A histidine, set in a strand next to a glutamate, was the most distinctive residue of the surface examined here. The target was bovine nuclear factor of activated T-cells, cytoplasmic 1 (NFATC1), a transcription factor, and the binder was an antibody Fv. All structures and all effects on binding were computed, and none was measured.

The target sequence was: PSLPALDWQLPSHSGPYELRIEVQPKSHHRAHYETEGSRGAVKASAGGHPSVQLHGYVESEPLTLQLFIGTADDRLLRPHAFYQVHRITGKTVSTASHEAVVCSTKVLEIPLLPENNMRATIDCAGILKLRNSDIELRKGETDIGRKNTRVRLVFRVHIPQPNGRTLSLQVASNPIECSQRSA

The starting design was: VH: QVQLQESGPGLVKPSETLSLTCTVSGGSISSYYVHWVRQAPGKGLEWLGVIYYSGSTDYNTPFTSRLTISVDTSKNQFSLKLSSVTAADTAVYYCARGYRSDWSGYFDYWGQGTLVTVSS VL: EIVLTQSPDFQSVTPKEKVTITCRASQSIGSSIHWYQQKPDQSPKLLIKYASQSFSGIPSRFSGSGSGTDFTLTINSLEAEDAATYYCHQSSSLPYTFGQGTKLEIK

Residues were numbered sequentially along each chain, not by an antibody scheme, with binder positions marked VH or VL. Each mutant was made from the running best, initially the starting design.

The first mutant, VH Y53->F + VH S101->Y, altered CDR-H2 and CDR-H3. The starting design had no reliable placement on the target, so neither old residue had assignable contacts. With these edits in place, the target was predicted to be engaged probably worse than by the running best. Removing a hydroxyl and adding a ring left the placement unresolved.

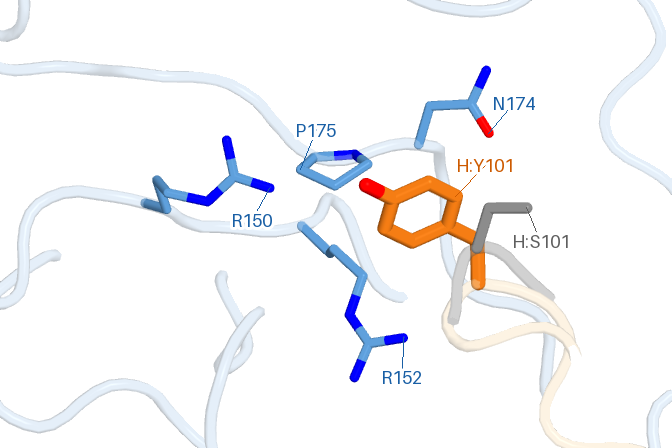
VH S101->Y is shown near target R150, R152, N174 and P175, with the old binder overlaid on the new pose, the old side chain gray, the new one orange and target residues blue. Dashes in these pictures mark polar contacts in a single prediction; the discussion ignores those that don't recur across predictions.

The next, VH S101->Y + VL S91->W, replaced serines of unknown contacts in CDR-H3 and CDR-L3 with aromatics. This variant was computed to leave the binder probably less able to bind. No dependable pose emerged to explain why.

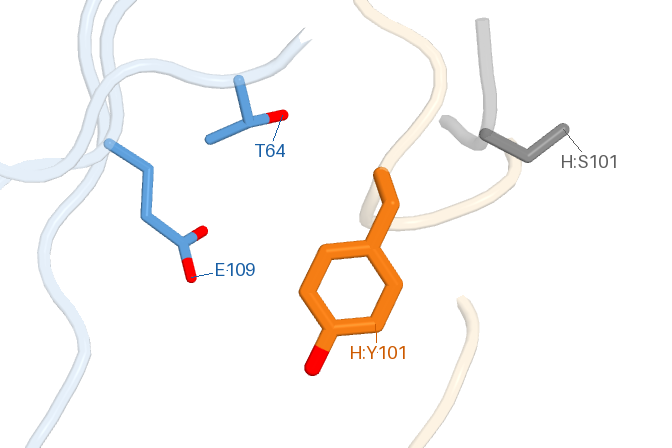
VH S101->Y is shown with target T64 and E109.

VH S101->Y + VH S104->T changed two CDR-H3 serines, again without known partners. Set against the running best, the pair probably underperformed it in the prediction. Its position on the target also remained uncertain.

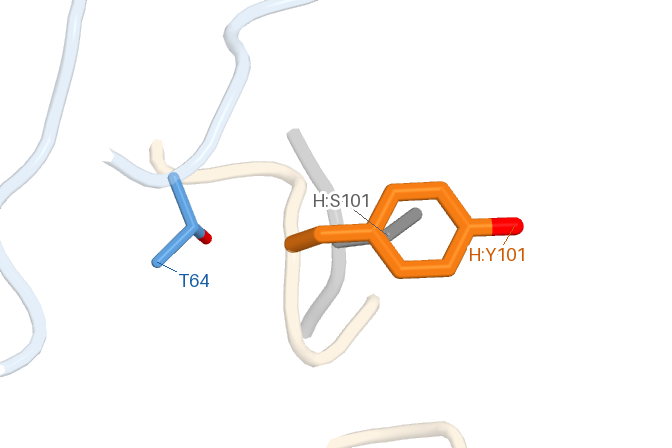
VH S101->Y appears beside target T64, with the old binder overlaid on the new pose.

VH S101->Y + VL Y50->R added a positive charge to CDR-L2, where the old tyrosine's contacts were likewise undefined. The modelled grip probably loosened, and no trustworthy interface formed. Every mutant so far shared VH S101->Y, but never alone, so it could not be singled out.

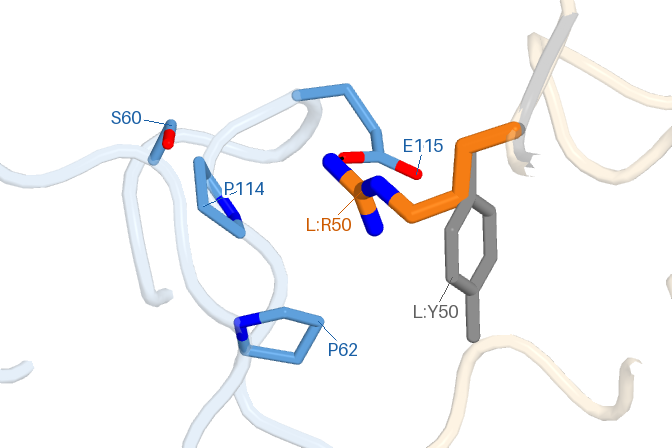
VL Y50->R appears with target S60, P62, P114 and E115, with the old binder overlaid on the new pose.

VH S56->D + VL S91->Y + VL Y96->W edited CDR-H2 and CDR-L3, at residues with no established contacts. With these in place, the target was predicted to be engaged far better, and the mutant became the running best. In the now well-defined pose, VH D56 lay against target R87 and H98 and hydrogen-bonded to the backbone of target E99. VL Y91 rested on target L113 and E115 and hydrogen-bonded to the latter, while VL W96 grazed target A96. Aspartate plausibly suited the nearby arginine, and tyrosine offered both a ring for the leucine and a hydroxyl for the glutamate, although the individual contributions were not separated.

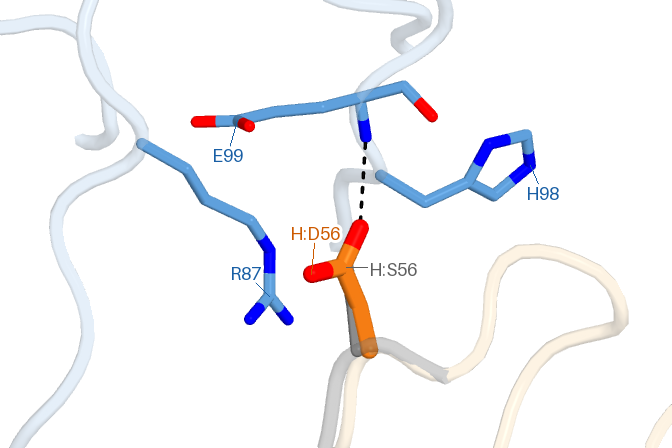
VH S56->D is shown with target R87, H98 and E99.

VH S104->R + VL Q53->K put basic side chains at CDR-H3 and CDR-L2 positions that had made no lasting contact. The variant was expected to leave the binder about as able to bind as before, and was not kept. VH R104 hydrogen-bonded to the backbone of target S60, leaned on P62 and formed a salt bridge with E115, whereas VL K53 found no partner. The cost of desolvating and ordering a flexible arginine may have offset its new contacts.

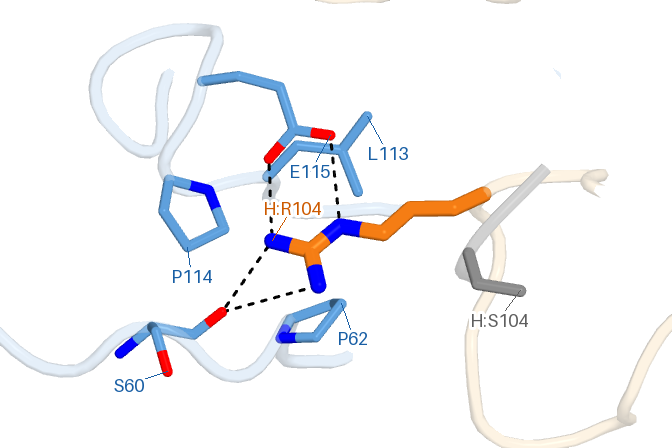
VH S104->R is shown with target S60, P62 and E115.

VH D56->S + VH S101->Y + VL Y91->S restored two serines and replaced another. VH D56 had contacted target R87, H98 and E99, VL Y91 had met target L113 and E115, and VH S101 had no regular partner. This set was predicted to underperform the running best by a wide margin. The pose was no longer reliable, suggesting that one or both reverted residues had anchored it, though the added tyrosine may also have interfered.

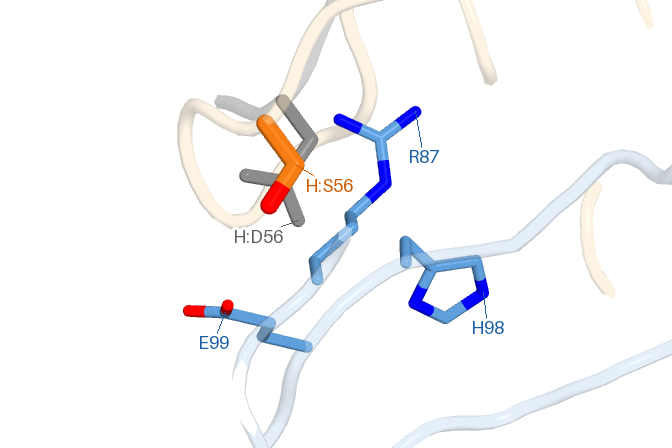
VH D56->S is shown with target R87, H98 and E99.

In VH S104->R + VL Q53->K + VL S92->Y, only the CDR-L3 serine, VL S92, had touched the target, lightly, at S94 and N116. The predicted grip neither tightened nor loosened appreciably, and the running best stood. VH R104 repeated its earlier contacts, VL K53 stayed unengaged, and VL Y92 settled against target N116. Elsewhere, VH W103 gained packing with target A96 and VL S93 with target S94, but VL L94 lost its packing with A96. Contacts seemed to have been rearranged without net benefit.

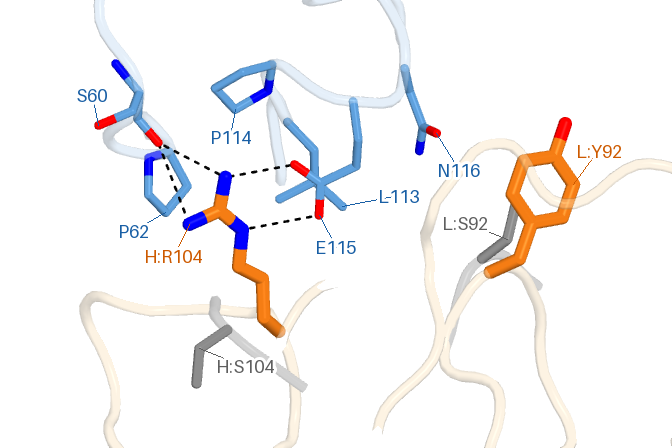
VH S104->R + VL S92->Y is shown with target S60, P62, E115 and N116.

VH S101->Y + VL Y91->S + VL W96->Y changed the unengaged serine, the tyrosine on target L113 and E115, and the tryptophan skimming target A96. With these edits, the target was engaged far worse in the prediction. VL S91 made no sustained contact, VL Y96 still skimmed A96, and VH Y101 only brushed target P62, although VH W103 gained packing with A96. Retaining VH D56 was thus not enough. The lost VL Y91 contacts offered the simplest explanation, but both mutants that removed them also carried VH S101->Y.

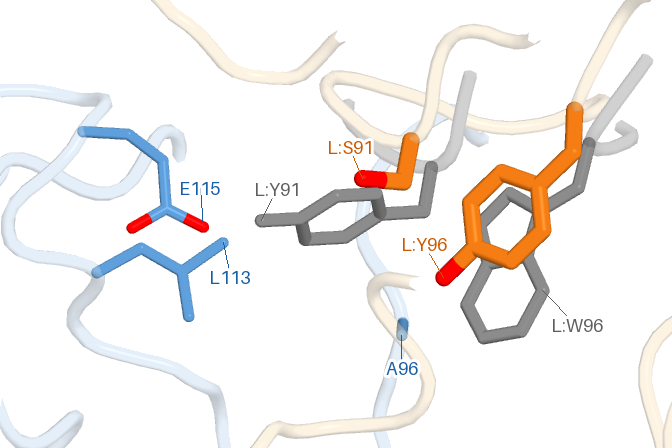
VL Y91->S + VL W96->Y is shown with target A96, L113 and E115.

VH Y99->G + VH S104->R + VL Q53->K + VL S92->Y combined an earlier trio with removal of a CDR-H3 ring. Among the old residues, only VL S92 had even faint regular contact, with target S94 and N116. The variant was computed to leave the binder slightly better able to bind, and all four edits were carried forward. VH R104, VH W103, VL Y92 and VL S93 made the gains seen with the trio, and this time VL L94 kept its packing with target A96, though VH Y53 lost a hydrogen bond to target E109. VH G99, the sole difference from the trio, did not engage the target, so it presumably acted through the shape of the loop.

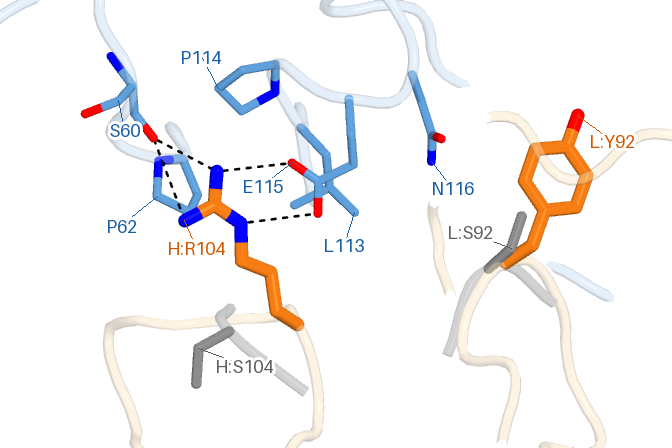
VH S104->R + VL S92->Y appears among target S60, P62, E115 and N116.

VH G99->Y + VH G105->A + VL S32->N replaced two noncontacting CDR-H3 glycines and a CDR-L1 serine hydrogen-bonded to target N116. The modelled grip loosened greatly, and the binder could not be placed with confidence. Because VH Y99 had been tolerated earlier, suspicion fell on the other edits or on the combination.

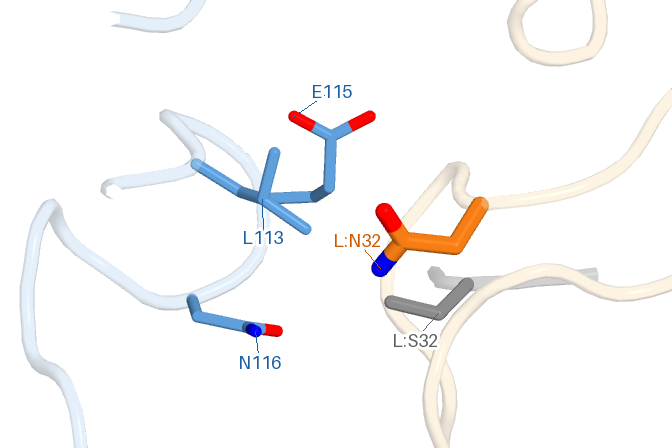
VL S32->N is shown with target L113, E115 and N116.

VH G105->A was then made alone, adding a methyl where glycine had no stable target contact. With it in place, the target was predicted to be engaged slightly better, and this became the running best. The alanine also stayed off the target, but the hydrogen bond from VH Y53 to target E109 returned, perhaps because a less flexible CDR-H3 adjusted the fit. This made VL S32->N the likelier cause of the preceding loss, without excluding a conflict between VH Y99 and VH A105.

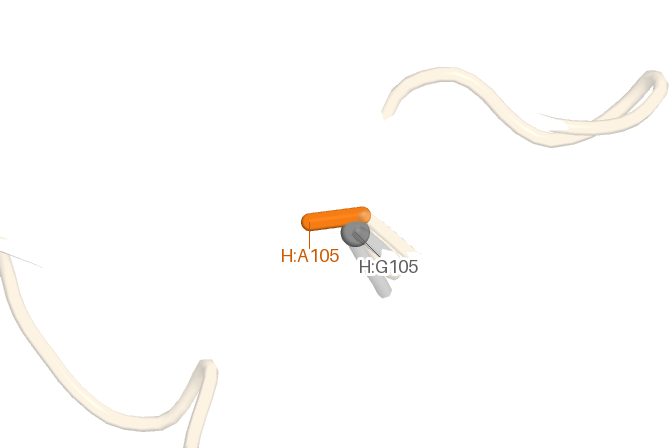
VH G105->A is shown with no target residue near enough to draw.

VH D58->E + VH W103->A + VL G30->Y spanned three loops. In CDR-H2, VH D58 had formed a salt bridge with target R87. In CDR-H3, VH W103 had hydrogen-bonded to target T64 and nestled against A96, S97, H98, E109, I110 and P111. In CDR-L1, VL G30 had just reached target E115. The set was predicted to fall far short of the running best, and no credible pose remained. Loss of the broad indole surface was the most plausible cause, although it was not tested separately.

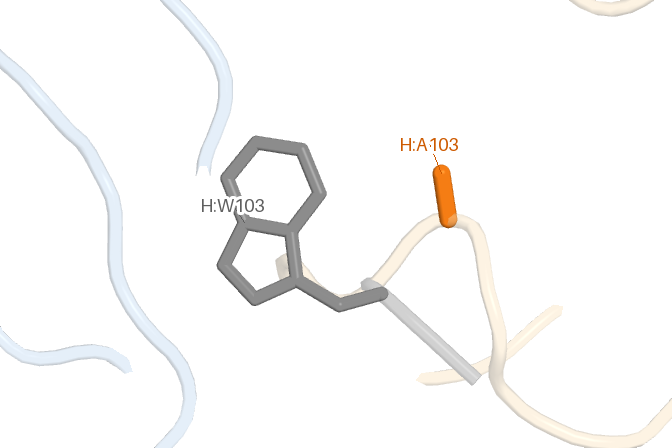
VH W103->A is shown with the old binder overlaid on the new pose and no target residue in drawing range.

VL S32->Q + VL L94->D altered the serine bonded to target N116 and a CDR-L3 leucine that lay against target S94 and A96, sharing a backbone hydrogen bond with S94. The predicted grip loosened sharply, and the placement became uncertain. Glutamine may have been too long for the serine's position, or aspartate may have put an unpaired charge where leucine had packed.

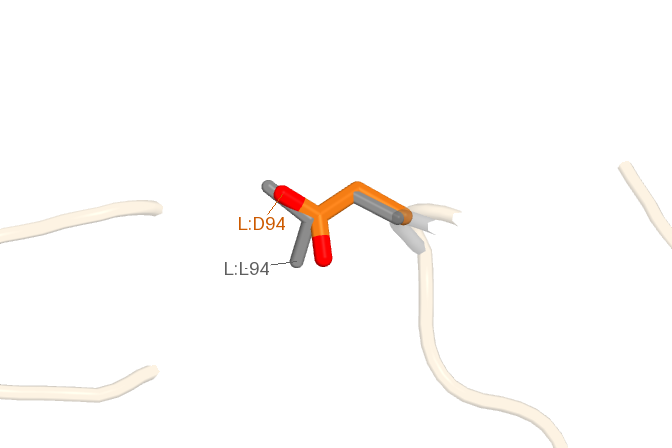
VL L94->D is shown with the old binder overlaid on the new pose and no target residue close enough to include.

The best design overall was therefore the one produced by VH G105->A alone, and it was predicted to bind far better than the start. It carried VH S56->D + VH Y99->G + VH S104->R + VH G105->A + VL Q53->K + VL S91->Y + VL S92->Y + VL Y96->W.

Its sequence was: VH: QVQLQESGPGLVKPSETLSLTCTVSGGSISSYYVHWVRQAPGKGLEWLGVIYYSGDTDYNTPFTSRLTISVDTSKNQFSLKLSSVTAADTAVYYCARGGRSDWRAYFDYWGQGTLVTVSS VL: EIVLTQSPDFQSVTPKEKVTITCRASQSIGSSIHWYQQKPDQSPKLLIKYASKSFSGIPSRFSGSGSGTDFTLTINSLEAEDAATYYCHQYYSLPWTFGQGTKLEIK

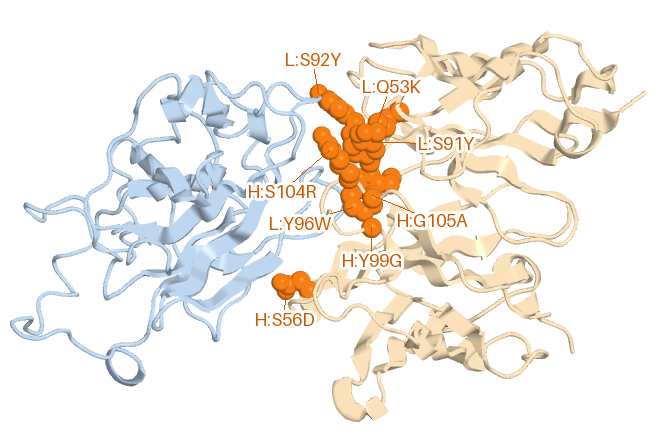
The whole final complex is shown with the target pale blue, the binder pale orange and side chains that differ from the start as orange spheres.

Taken together, the predictions favored a binder that surrounded target H98 with VH Y52, Y53, S54, D56 and W103, the last providing a large aromatic surface that reached target E109 through P111. They favored aspartates at VH 56 and 58 beside target R87, and a tyrosine at VL 91 to cover target L113 and bond with E115. The large gain came when VH D56, VL Y91 and VL W96 arrived together. A small polar residue at VL 32 appeared to suit target N116, and hydrophobic residues at VL 94 and 96 to suit target A96. Glycine at VH 99 and alanine at VH 105 brought slight, apparently indirect gains, whereas VH R104 and VL Y92 added contacts without a clear predicted benefit. The predictions disfavored combinations that shrank VH W103 or VL Y91, enlarged VL S32, charged VL 94 or placed tyrosine at VH 101, although none of those edits was examined alone.